The target was a DUF6950 domain-containing protein.

Target sequence: MIDERIRRAAAAEACWKRFYGKAYDPGKRDCVKLATHALIKMGHGSGPMKGLVYASEAQGLKLLRKAGFKSLPEALDARGLPRIAPAAAMQGDLIALDAGEENPFGAALTVAMADGIVLGFSQGICSTWRPLAYQAAWRL

Starting binder sequence: NDEDRREDRLYNRVLRLFRRVRRDGERSPRRKRRVREFLRQAWRVMTDDLERAERFFERAESAFFQ

All structures and outcomes below are computed predictions, and none was measured in a laboratory.

## Trial 1: Tyr11Arg

Tyr11Arg, in the binder's first helix, scored far below the starting sequence. The tyrosine had hydrogen-bonded to target Glu57 and rested against Glu57, Ala58 and Pro104. With arginine, the binder could not be placed reliably. A positive charge might seem suited to Glu57, but a flexible chain apparently could not replace the flat ring.

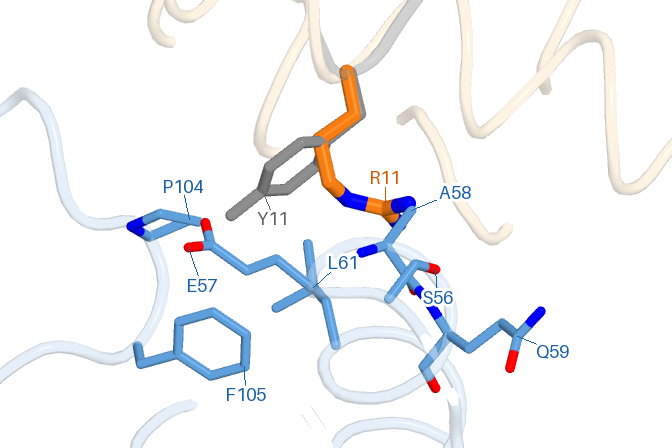
Tyr11Arg overlaid on the parent's pose, with the old side chain gray, the new one orange, and target residues including Glu57, Ala58 and Pro104 blue. Each close-up shows one of several predicted models, with close polar atoms joined by dashes; the text counts only contacts that most of the models share.

## Trial 2: Thr47Lys

With Thr47Lys in the second helix, predicted affinity fell sharply. Threonine had nestled against target Leu61, Lys62 and Arg65 and hydrogen-bonded to Arg65. The variant had no dependable binding position, plausibly because a long, positive side chain fitted poorly beside two positive target residues.

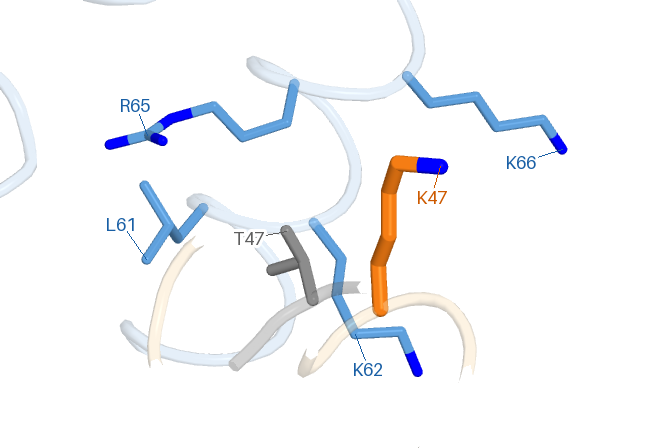
Thr47Lys beside target Leu61, Lys62, Arg65 and Lys66.

## Trial 3: Asp8Phe

Asp8Phe, in the first helix, greatly reduced predicted binding. Aspartate had formed a hydrogen bond with target Ser56, which the phenylalanine side chain cannot make, and the arrangement of the complex became uncertain. The lost bond, the added bulk or both may have been responsible.

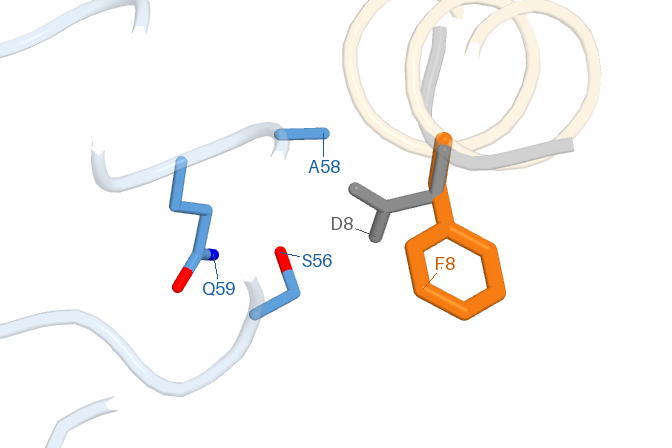
Asp8Phe near target Ser56, Ala58 and Gln59.

## Trial 4: Tyr11Val and Leu15Phe

The first-helix pair Tyr11Val and Leu15Phe scored far below the parent sequence, and no convincing complex emerged. Valine lacks the hydroxyl and reach of tyrosine, while binder Leu15 had only grazed target Glu57 and Glu102. Losing Tyr11 was the likelier cause, although neither mutation was tested alone.

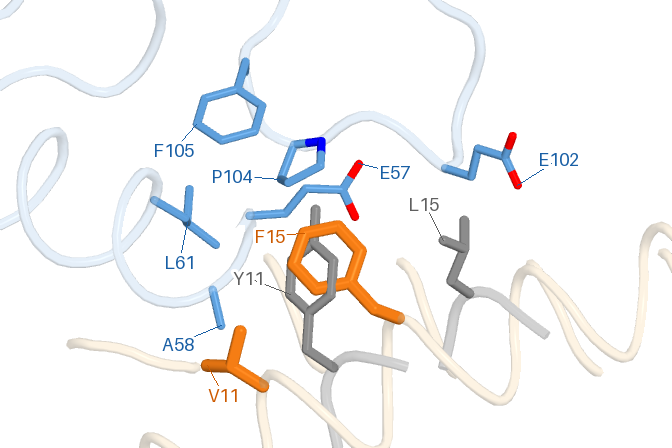
Tyr11Val and Leu15Phe with target Glu57, Ala58, Glu102 and Pro104.

## Trial 5: Tyr11Arg and Arg19Lys

Predicted affinity fell steeply when Tyr11Arg was combined with Arg19Lys, also in the first helix. Binder Arg19 had made only glancing contact with target Glu102. The binder again lacked a reliable placement, as with Tyr11Arg alone, so the second mutation offered no evident rescue.

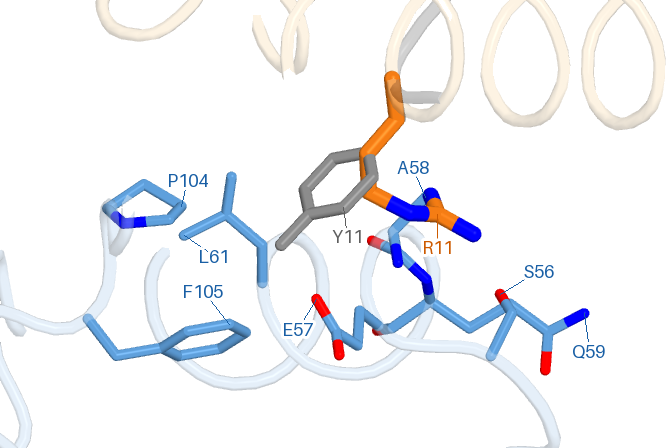
Tyr11Arg from the double mutant, overlaid on the parent's pose near target Glu57, Ala58 and Pro104.

## Trial 6: Leu15Lys

Leu15Lys improved predicted binding. Where leucine had merely brushed target Glu57 and Glu102, lysine formed a salt bridge with Glu57. Binder Arg22 stopped packing against target Glu102, but placing a positive charge near these two acidic residues apparently outweighed that loss. This variant became the parent sequence.

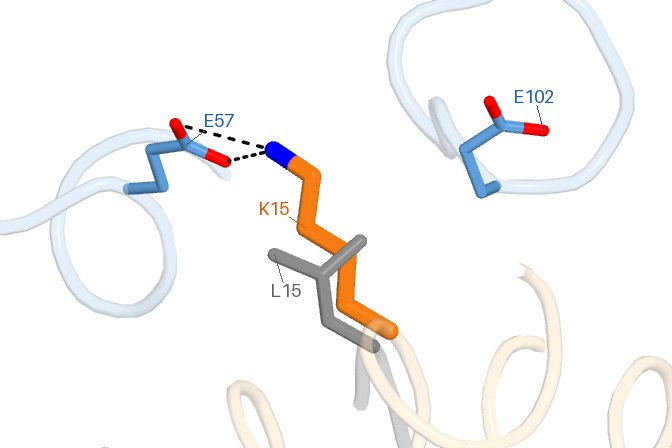
Leu15Lys with target Glu57 and Glu102.

## Trial 7: Arg40Asp

Arg40Asp, in the second helix, scored below the new parent sequence. Arginine's salt bridge with target Glu101 disappeared, and aspartate found no lasting contact. Binder Arg22 regained its packing against target Glu102, which seemingly could not offset replacing an attractive charge with a potentially repulsive one.

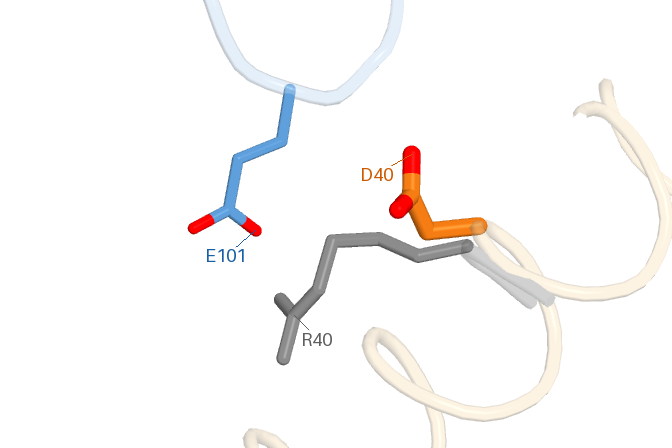
Arg40Asp and target Glu101.

## Trial 8: Asp8Glu

Predicted binding was essentially unchanged by Asp8Glu. The longer acid kept the hydrogen bond to target Ser56 and also lay against Ala58, while binder Arg22 and Arg40 gained packing against target Glu102 and Glu101, respectively. These additions brought no clear benefit, suggesting that the preserved polar contact mattered more. The parent sequence kept Asp8.

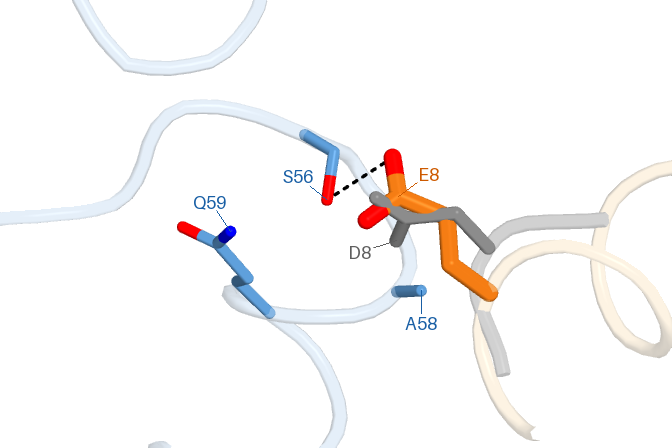
Asp8Glu beside target Ser56, Ala58 and Gln59.

## Trial 9: Tyr11Lys

Tyr11Lys caused a large fall in predicted affinity. In this parent sequence, the tyrosine touched target Leu61 as well as Glu57, Ala58 and Pro104, and still hydrogen-bonded to Glu57. Lysine left the binder without a trustworthy position. Although it had helped at position 15, it probably could not supply the broad packing surface needed here.

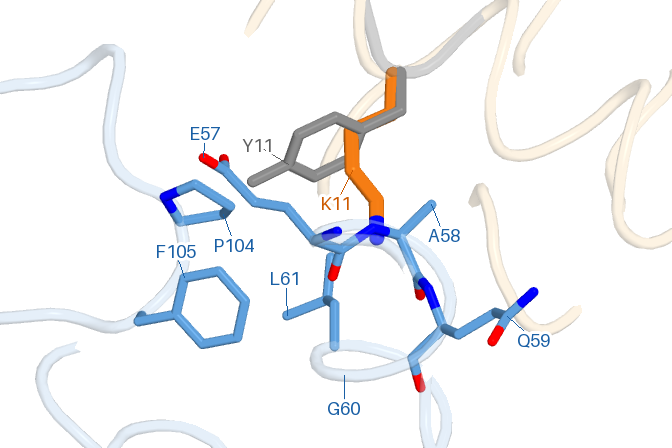
Tyr11Lys overlaid on the parent's pose among target Glu57, Ala58, Leu61 and Pro104.

## Trial 10: Glu7Val

Glu7Val, early in the first helix, scored about level with the parent sequence and was not kept. Glutamate's salt bridge with target Lys62 gave way to a faint valine contact with Ala58. That bridge therefore seemed dispensable, perhaps because binder Asp4 also paired with the same lysine.

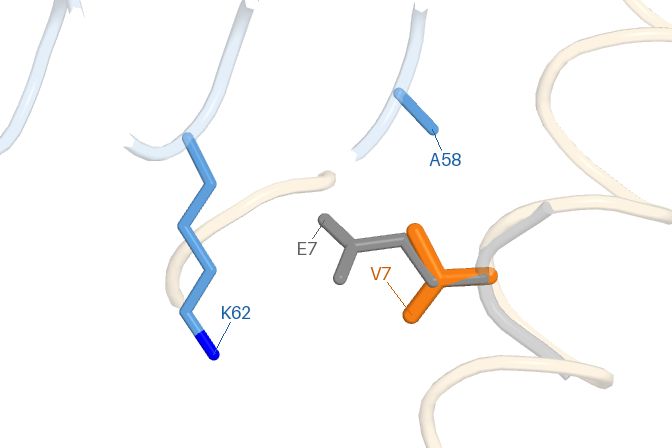
Glu7Val with target Ala58 and Lys62.

## Trial 11: Arg19Lys

On its own, Arg19Lys left predicted binding about the same and was not adopted. Arginine had scarcely reached target Glu102, and lysine made no consistent contact. Neither positive side chain appeared to gain much from the nearby acid.

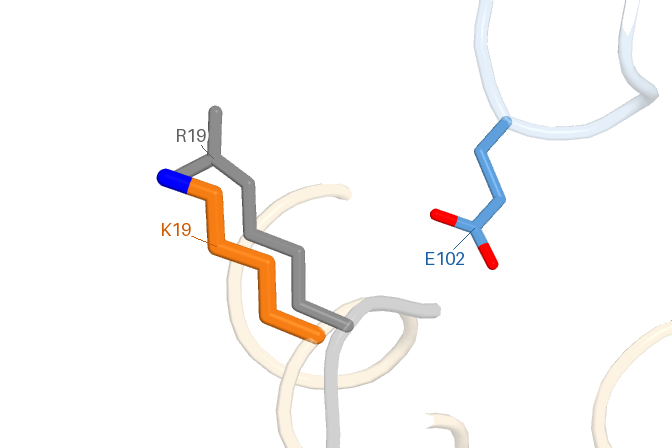
Arg19Lys near target Glu102.

## Trial 12: Glu7Asn

Predicted affinity held roughly steady with Glu7Asn. Like valine, asparagine gave up the salt bridge to target Lys62 and only skimmed Ala58. A short side chain here seemed to cost little whether polar or nonpolar, and the parent sequence stayed as it was.

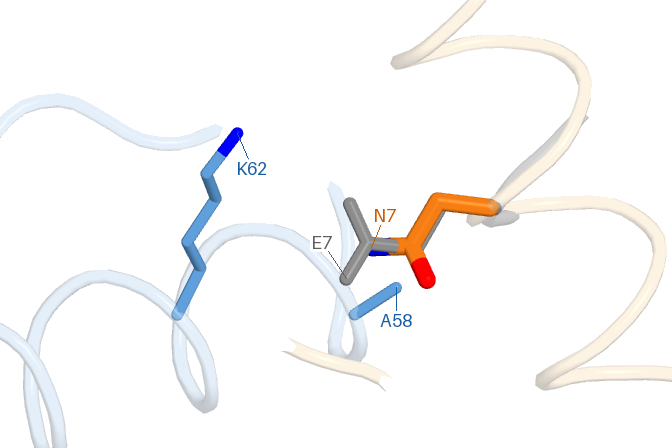
Glu7Asn beside target Ala58 and Lys62.

## Trial 13: Tyr11Glu

Tyr11Glu scored far below the parent sequence. It replaced the ring that had packed against target Glu57, Ala58, Leu61 and Pro104 with an acid, and the complex could no longer be modelled with confidence. Repulsion from Glu57 may have contributed, but positive replacements had also failed, pointing to the loss of tyrosine itself.

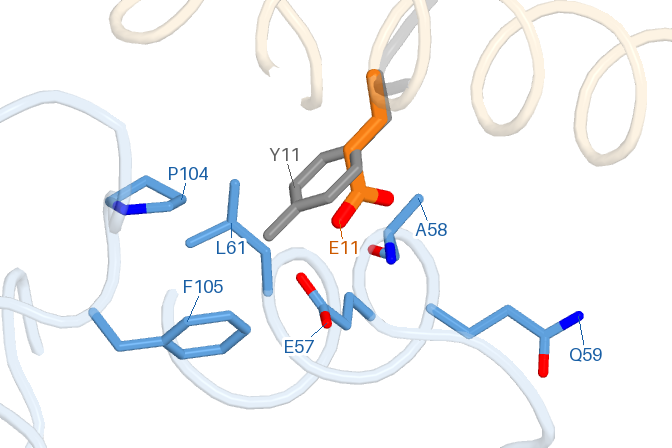
Tyr11Glu overlaid on the parent's pose near target Glu57, Ala58, Leu61 and Pro104.

## Trial 14: Thr47Gln

Thr47Gln reduced predicted binding. Glutamine preserved the hydrogen bond to target Arg65 and the contact with Lys62, but lost threonine's packing against Leu61 and Arg65. New packing by binder Arg22 and Arg40 against target Glu102 and Glu101 did not compensate. Together with Thr47Lys, this suggested that a compact side chain fitted the site better than a long one.

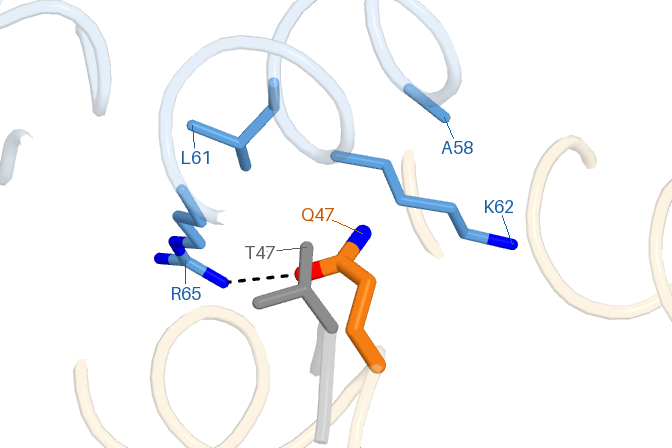
Thr47Gln among target Leu61, Lys62 and Arg65.

## Trial 15: Arg19Leu

Predicted affinity rose with Arg19Leu. Leucine settled against target Glu102, which arginine had hardly touched, and binder Lys15 gained packing against the same residue. The carbon stem of glutamate can accept nonpolar contact, which may explain why leucine helped where lysine had not. Although binder Asp4 lost its salt bridge with target Lys62, Leu19 joined Lys15 in the parent sequence.

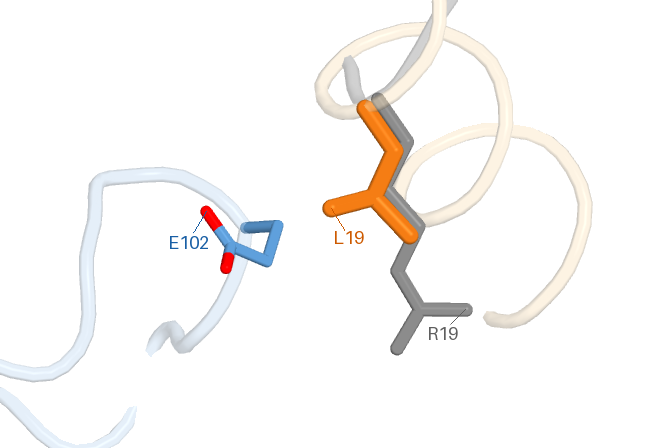
Arg19Leu and target Glu102.

## Trial 16: Glu7Met and Arg16Asn

Together, Glu7Met and Arg16Asn in the first helix scored above the parent sequence, and both were carried forward. Methionine exchanged the salt bridge with target Lys62 for packing against Ala58 and Lys62, which the shorter valine and asparagine had not achieved. Binder position 16 had no persistent target contact before or after. The contacts made methionine a plausible contributor, but the gain could be assigned only to the pair.

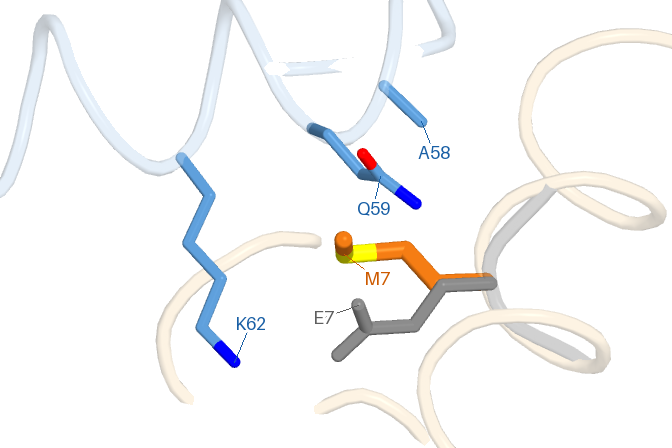
Glu7Met with target Ala58, Gln59 and Lys62.

## Trial 17: Asp8Ser and Leu19Gly

Predicted binding was reduced by Asp8Ser with Leu19Gly, and neither was kept. Serine lost the hydrogen bond to target Ser56, leaving only light contact with Ser56 and Ala58. Glycine gave up nearly all of leucine's contact with target Glu102, and binder Trp43 also stopped packing there. Glycine can destabilize a helix as well, but the effects of the two mutations could not be separated.

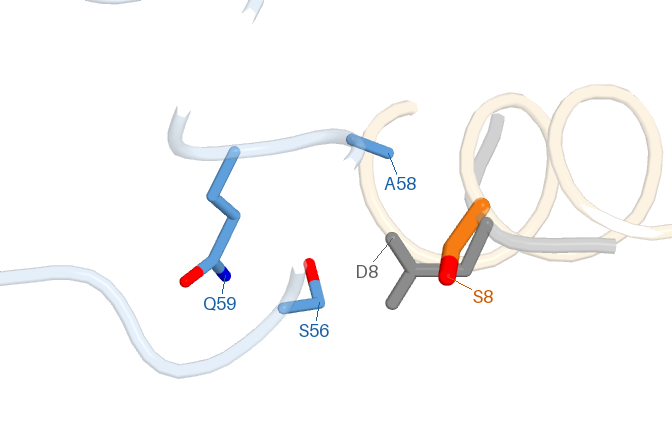
Asp8Ser near target Ser56, Ala58 and Gln59.

## The final design and what the predictions favored

The best design came from trial 16. It carried Glu7Met, Leu15Lys, Arg16Asn and Arg19Leu, scored far above the starting sequence, and had a confidently predicted interface.

Final binder sequence: NDEDRRMDRLYNRVKNLFLRVRRDGERSPRRKRRVREFLRQAWRVMTDDLERAERFFERAESAFFQ

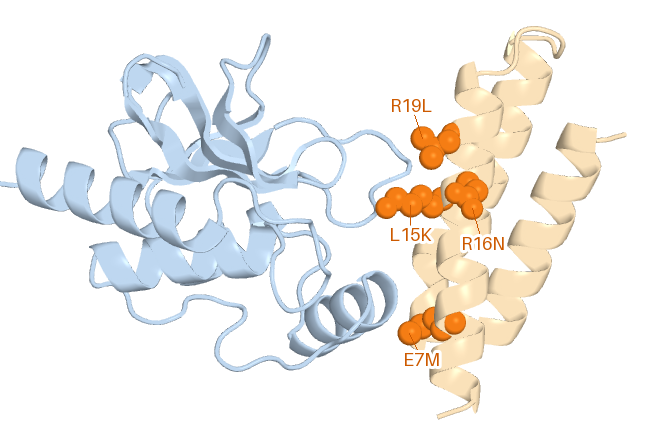
The whole final complex, with the target pale blue, the binder pale orange and the side chains changed from the start shown as orange spheres.

Above all, the predictions favored tyrosine at binder position 11, hydrogen-bonded to target Glu57 and packed against Glu57, Ala58 and Pro104. No other aromatic residue was tried there, so the roles of ring and hydroxyl remained unresolved. They also favored compact threonine at position 47 against target Leu61, Lys62 and Arg65, and either aspartate or glutamate at position 8 to bond with target Ser56.

The target's acidic residues were best matched by positive side chains that actually formed salt bridges: binder Lys15 with target Glu57, and binder Arg40 with target Glu101. Elsewhere, nonpolar packing was preferred even beside a charge, with binder Leu19 against target Glu102 and, less certainly, binder Met7 against target Ala58 and Lys62.

Several binder residues contributed modelled contacts but were never varied. Asp4, Arg22 and Arg36 formed salt bridges with target Lys62, Glu102 and Glu101, respectively, in the final complex. Binder Phe18 and Trp43 lay against the target loop containing Glu102, and binder Trp43 and Arg44 made backbone hydrogen bonds to target Arg65.

In the binder, the predictions argued against charged replacements for Tyr11, long side chains at position 47, a bulky nonpolar ring at position 8 and a negative charge at position 40.